Mutating a nanobody against a Myxococcales macro domain protein

The target is a macro domain-containing protein from Myxococcales.

Target sequence (possibly one domain of the protein): MPTTFVKGDLFEDTKDVPSPRAFAFAADCSGAMDKGIAVAFKKRWPAFAEAYRARAEAGKMQLGDVFMWRDGDVVVYALGIQHGEKKAKVSTLARALETMATRAEGDGVTRITLPRIGAGKGGIDPARVKRVLVETGVVSPVALVVFEQFVRRAPAP

Starting nanobody, numbered sequentially along the chain: QVQLVESGGGLVRTGGSLRLSCAASGSDTDVFWFKWYRQAPGLQREWIATILPAGRTRYASSVEGRFTGSRENEETVYLYLNNLEPEDTAVYYCEVYDLVESVDYWGQGTQVTVSS

In silico complex, binder last:
Amino acid sequence: MPTTFVKGDLFEDTKDVPSPRAFAFAADCSGAMDKGIAVAFKKRWPAFAEAYRARAEAGKMQLGDVFMWRDGDVVVYALGIQHGEKKAKVSTLARALETMATRAEGDGVTRITLPRIGAGKGGIDPARVKRVLVETGVVSPVALVVFEQFVRRAPAP
Amino acid sequence: QVQLVESGGGLVRTGGSLRLSCAASGSDTDVFWFKWYRQAPGLQREWIATILPAGRTRYASSVEGRFTGSRENEETVYLYLNNLEPEDTAVYYCEVYDLVESVDYWGQGTQVTVSS
């Protein structure tokens, strides 16, 4: 499935995708969700953040691991890409994305929405991230849709 | 630099089987997409299989069901060629893409010849 790159609001512009609505993000294996896009995921799904933190505190999140959480028609994949202050590796991202895509097929997911990965301190070079996402999509059983430029929409009243 | 060594080619009868291998060596070999290609004389190189870092595989329709790719480790992959036909006669190439350096590496190829 060729990877698609779009602009928009990762959360609001995906309300019409087939159920389950699946999201993924690059997570810290420590369970921390206080930086970057993780803050937006924690705000939107506090129960996911609690489950992820508990898993990380139990020592069950290592680099390359994928944690899946489901609530109704929503699925969230945490990709274990970072571990504290250590620099993230493109090899870790490639393995996590492949593992996620393989698991997503078994989870009944047909499409996964991702934010831009690797932005900010200690992140992975954007060109390498894009290449990994493209190559993963070539062989992925599920569609990967990457929001390159997160544009927040005002929520409906 | 990554160096690639393909092996396992040879002469086999129609219906026979072969196992090709590709071994990579280099300073950062844990991030490789291994791809198999083949090229018959006078034809363009044809993609036949891709093996991802965690072992997921995909095949060209022309070989699906007959060929199986597997990853032994971060540095070695196999391609099992089953139910070979004369049309499978070609030089088989391994390609590795190094995600860190964004560079393609190619092996020298291994000849597969399928006799009737």

All structures and effects described here were computed, not measured in experiments.

The first trial changed L to Y at position 99 in the nanobody's CDR3, where leucine only grazed target A94, R131 and V132. The variant ranked lower, so the starting design remained the template. It could not be placed reliably on the target, perhaps because tyrosine fitted this spot less well than leucine.

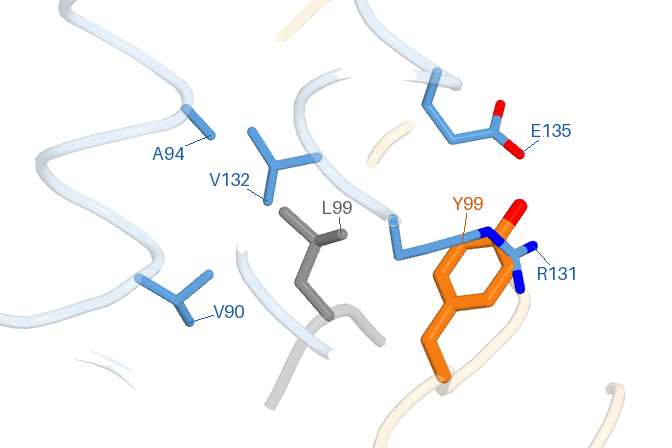
L to Y at position 99, overlaid on the earlier pose near target V90, A94, R131, V132 and E135, with the old side chain gray, the new one orange and target residues blue. Only one of the repeated predictions is pictured each time, with dashes for its possible hydrogen bonds; some don't hold up in repeat predictions, and the text doesn't count them.

Trial 2 changed D to A at position 30 in CDR1, a residue whose backbone hydrogen-bonded to target R95. Computed binding was essentially unchanged, and the template stayed. Alanine merely brushed target S91, suggesting that the aspartate and its bond contributed little.

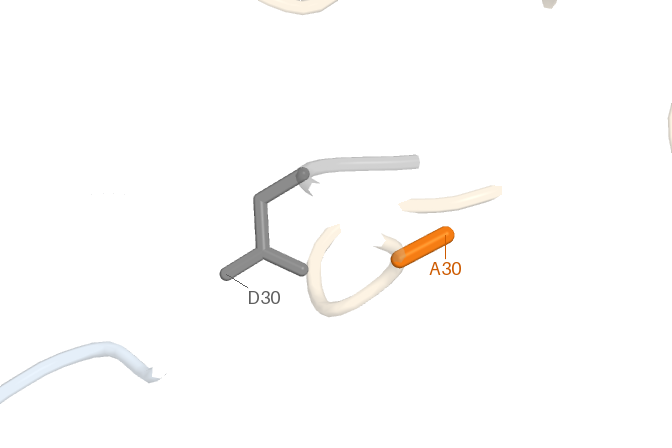
D to A at position 30, with the old binder overlaid on the new pose and no target residue close enough to draw.

Trial 3 changed Y to R at position 97 in CDR3. The tyrosine had rested against target R131 and hydrogen-bonded to it. The modelled interaction got stronger, and this became the template. Arginine lay against target E135 and formed a salt bridge with it, a charge pairing that probably explains the gain. Nearby, binder F32 picked up target A94 and E135, while binder W33 lost E135.

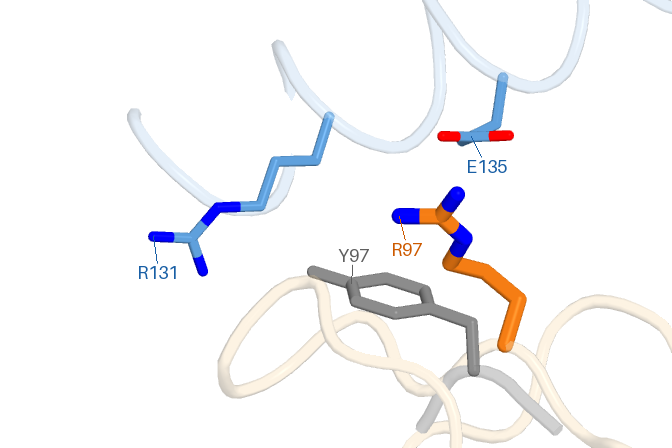
Y to R at position 97, with target R131 and E135.

Trial 4 combined R to K at position 58, S to G at position 102 and V to K at position 103. In CDR2, R58 had hydrogen-bonded to the backbone of target V139. In CDR3, S102 had leaned on target R131, and V103 had no lasting contact. The result was a better predicted binder, and all three mutations were carried forward. K58 and G102 only skimmed the old partners, K103 made no consistent contact, and binder F32 gained target V132. These contacts do not explain the improvement, and no single mutation can be credited.

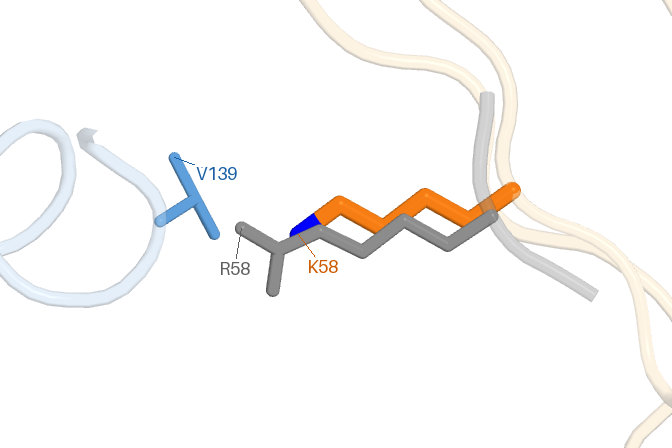
R to K at position 58, with target V139.

Trial 5 changed D to G at position 30, F to L at position 32 and R to K at position 56. D30 had by now been touching target V90 and salt-bridging to R128, F32 had lain against target A94, V132 and E135, and the R56 backbone had bonded to target E98. Computed binding went down sharply, and the set was discarded. K56 kept its backbone bond, but G30 lost the salt bridge and L32 no longer held onto the target. Losing the broad aromatic ring may have mattered, though that mutation was never tested alone.

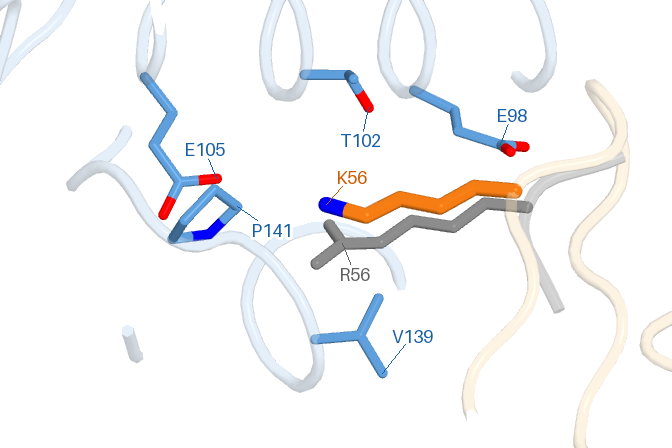
R to K at position 56, with target E98, T102, E105, V139 and P141.

Trial 6 changed A to S at position 54 in CDR2. Alanine had nestled against target R95 and E98, with a backbone hydrogen bond to E98. This variant ranked far lower and was dropped. Serine added a hydrogen bond to E98, but the close packing disappeared, as did the bond from binder R56 to E98. A snug methyl group seemed to be worth more here than a hydroxyl, which is costly to strip of water.

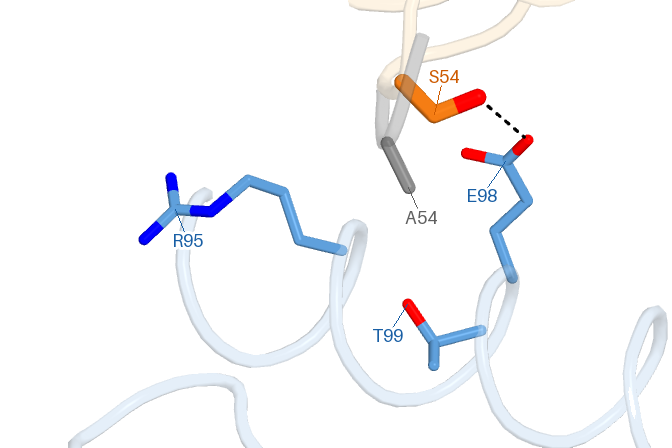
A to S at position 54, with target R95, E98 and T99.

Trial 7 changed P to V at position 53, where proline had sat against target A94 and R95. Computed binding went up, and the mutation joined the template. Valine kept those contacts and added a backbone hydrogen bond to target E98. Unlike proline, valine has a backbone NH to donate, which is the likely reason. CDR1 also resettled: binder T29 and V31 met target V90, while binder D30 lost V90 and its salt bridge to R128.

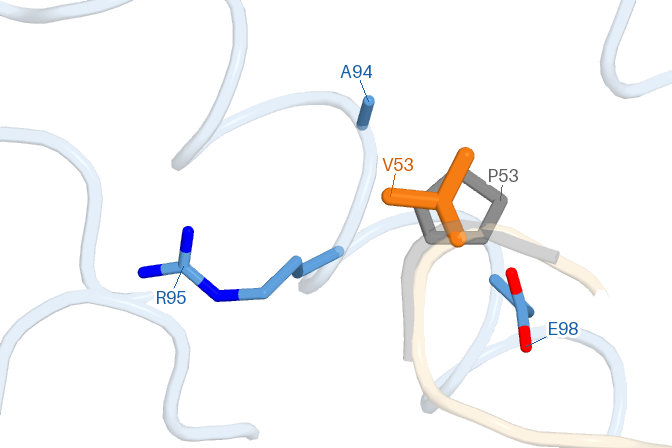
P to V at position 53, with target A94, R95 and E98.

Trial 8 changed R to K at position 56, this time alone. Arginine had touched target P141 and bonded through its backbone to E98. The ranking held about level, and the template kept arginine. Lysine preserved the backbone bond and touched target T102 instead, so the two side chains appeared interchangeable.

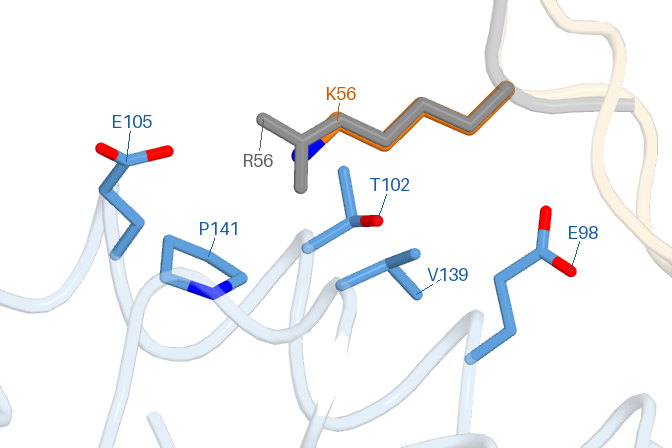
R to K at position 56, with target E98, T102, E105, V139 and P141.

Trial 9 changed D to N at position 104, a CDR3 residue with no regular target contact. The modelled interaction got weaker, so aspartate stayed. Asparagine made no contact either, yet CDR1 rearranged: binder D30 gained target V90 and S91, binder T29 and V31 left V90, and binder D28 lost its salt bridge to target R128. The contacts do not show how removing this charge would cause that.

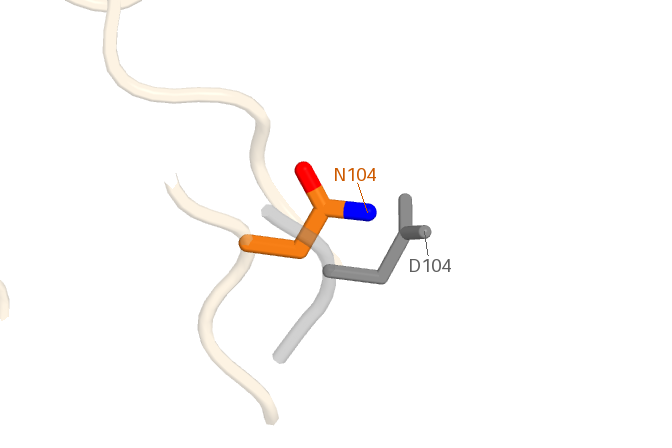
D to N at position 104, with no target residue close enough to draw.

Trial 10 changed L to R at position 99, where leucine now rested on target E135. It was a much poorer predicted binder and was set aside. The model found no dependable binding arrangement. Even beside a glutamate, a long charged side chain was apparently no substitute for leucine.

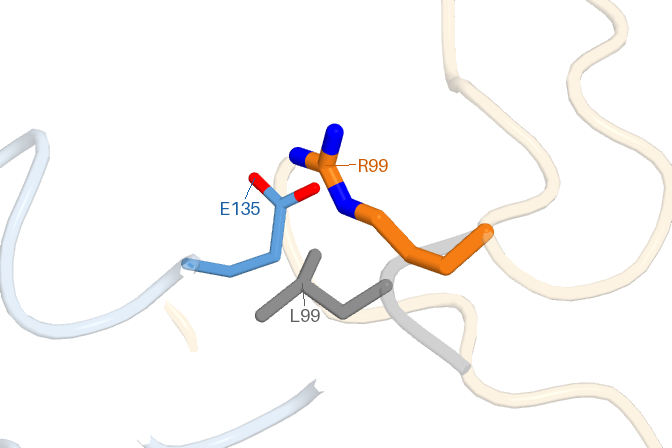
L to R at position 99, overlaid on the earlier pose beside target E135.

Trial 11 changed D to G at position 30, which no longer had a consistent target contact. Computed binding stayed about the same, and so the template was retained. Glycine made no contact, and binder V100 lost target V90. As with alanine, the aspartate looked dispensable.

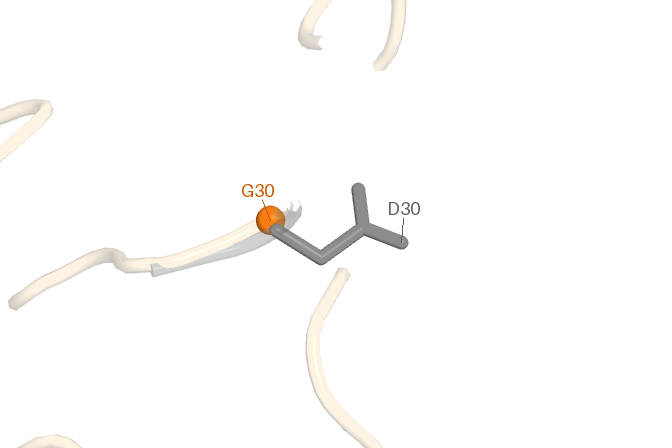
D to G at position 30, with no target residue close enough to draw.

Trial 12 changed V to K at position 53. Valine had fitted against target A94 and R95 and bonded through its backbone to E98. The modelled interaction became much weaker, and valine stayed. Lysine kept the bond but traded those packing partners for target S91, and binder W33 lost target V139. It was probably too long for the site, and its charge was ill suited to lying beside target R95.

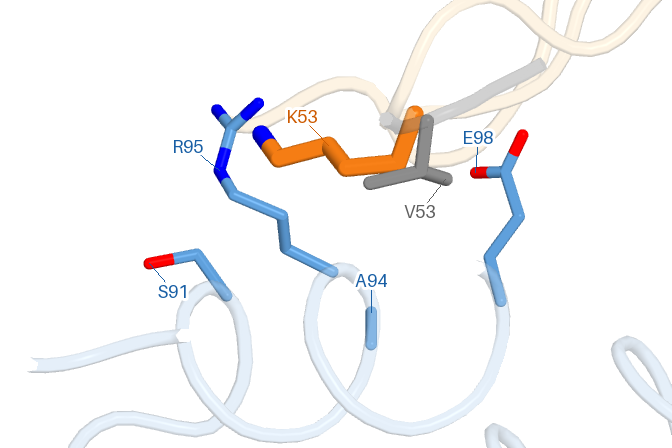
V to K at position 53, with target S91, A94, R95 and E98.

Trial 13 changed G to R at position 55, another backbone hydrogen-bonding partner of target E98. The variant ranked lower and was not kept. Arginine made no lasting contact, and both it and binder R56 lost their backbone bonds to E98, although binder W33 gained a hydrogen bond there. Glycine may allow a turn that is harder to adopt with a side chain.

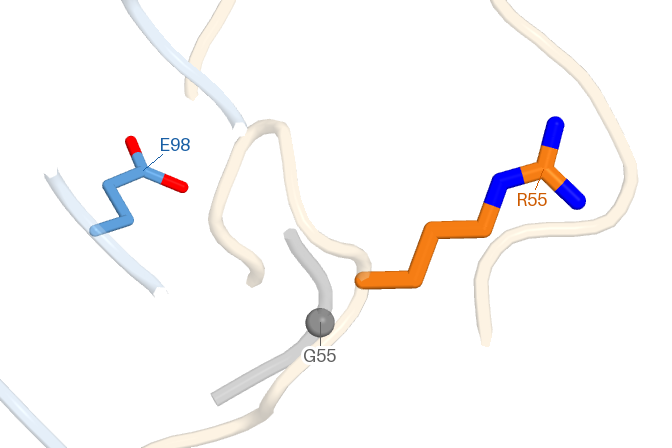
G to R at position 55, with target E98.

Trial 14 changed L to H at position 99, again replacing the leucine against target E135. Computed binding went down steeply, leaving the template as it was. Histidine still touched E135, but binder D28, T29 and A54 lost target R128, V90 and R95, respectively. Together with tyrosine and arginine, this suggested that the site preferred leucine's nonpolar, branched shape.

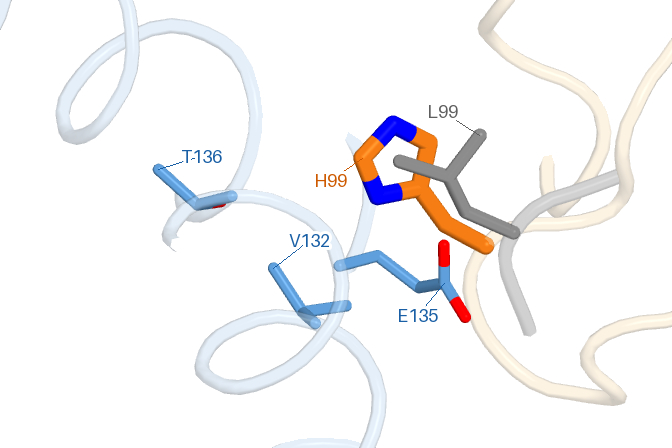
L to H at position 99, with target V132, E135 and T136.

Trial 15 combined G to F at position 55, R to Q at position 56 and L to S at position 99. G55 and R56 had made backbone bonds to target E98, R56 had also touched target P141, and L99 had rested on target E135. The combination ranked far lower and was rejected. The nanobody shifted on the target. F55 kept its backbone bond and spread over target E98, A101, V139, S140 and P141, while Q56 lost contact and S99 moved to target R128. The new aromatic contacts evidently did not offset the losses, but the blame cannot be divided.

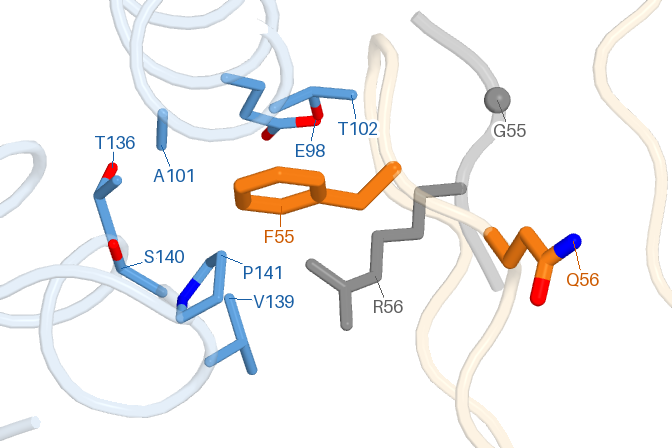
G to F at position 55 and R to Q at position 56, with the old binder overlaid on the new pose near target E98, A101, T102, T136, V139, S140 and P141.

Trial 16 changed V to R at position 53, replacing the valine seated on target A94 and R95 and bonded to E98. This gave a far poorer predicted binder, and the template stood. No trustworthy placement emerged. As with lysine, length and positive charge near target R95 were the likely problems.

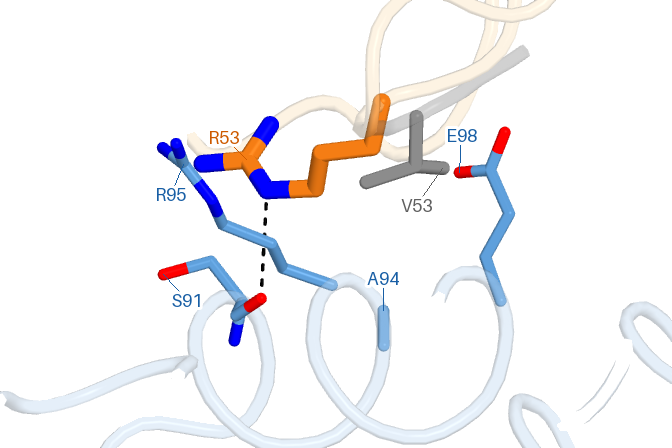
V to R at position 53, with target S91, A94, R95 and E98.

The best design was the template from trial 7, carrying V53, K58, R97, G102 and K103. It ranked far higher than the start, and its interface was predicted with confidence.

Final sequence: QVQLVESGGGLVRTGGSLRLSCAASGSDTDVFWFKWYRQAPGLQREWIATILVAGRTKYASSVEGRFTGSRENEETVYLYLNNLEPEDTAVYYCEVRDLVEGKDYWGQGTQVTVSS

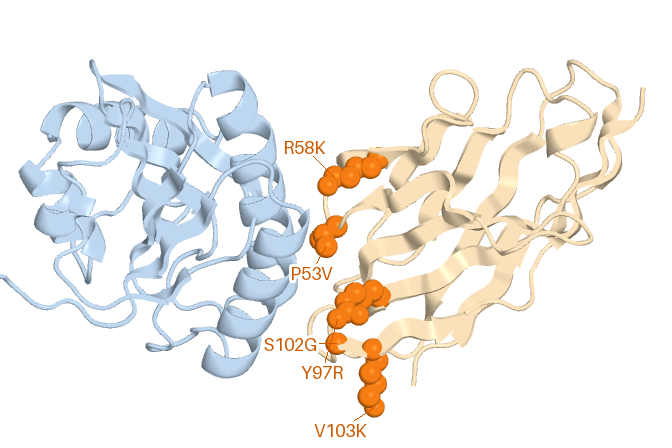
The final complex, with the target pale blue, the binder pale orange and the side chains that differ from the start as orange spheres.

Against this target, the predictions favor a CDR2 whose backbone, from position 53 through 56, hydrogen-bonds to target E98. That goes with compact, nonpolar valine at 53 and alanine at 54 against the target helix around A94 and R95, and glycine at 55. In CDR3, they favor arginine at 97 to pair with target E135, and leucine at 99 beside that same glutamate.

The final model was also supported by binder L52 and W33 on target V139, binder T29, V31 and V100 on target V90, and salt bridges from binder D28 to target R128 and binder E74 to target R95, though none of these was tested by mutation. Binder position 30 tolerated small residues, and 56 accepted lysine. The predictions argue against long positive side chains at binder positions 53 and 55, serine at 54, polar rings or arginine at 99, and replacing D104 with asparagine.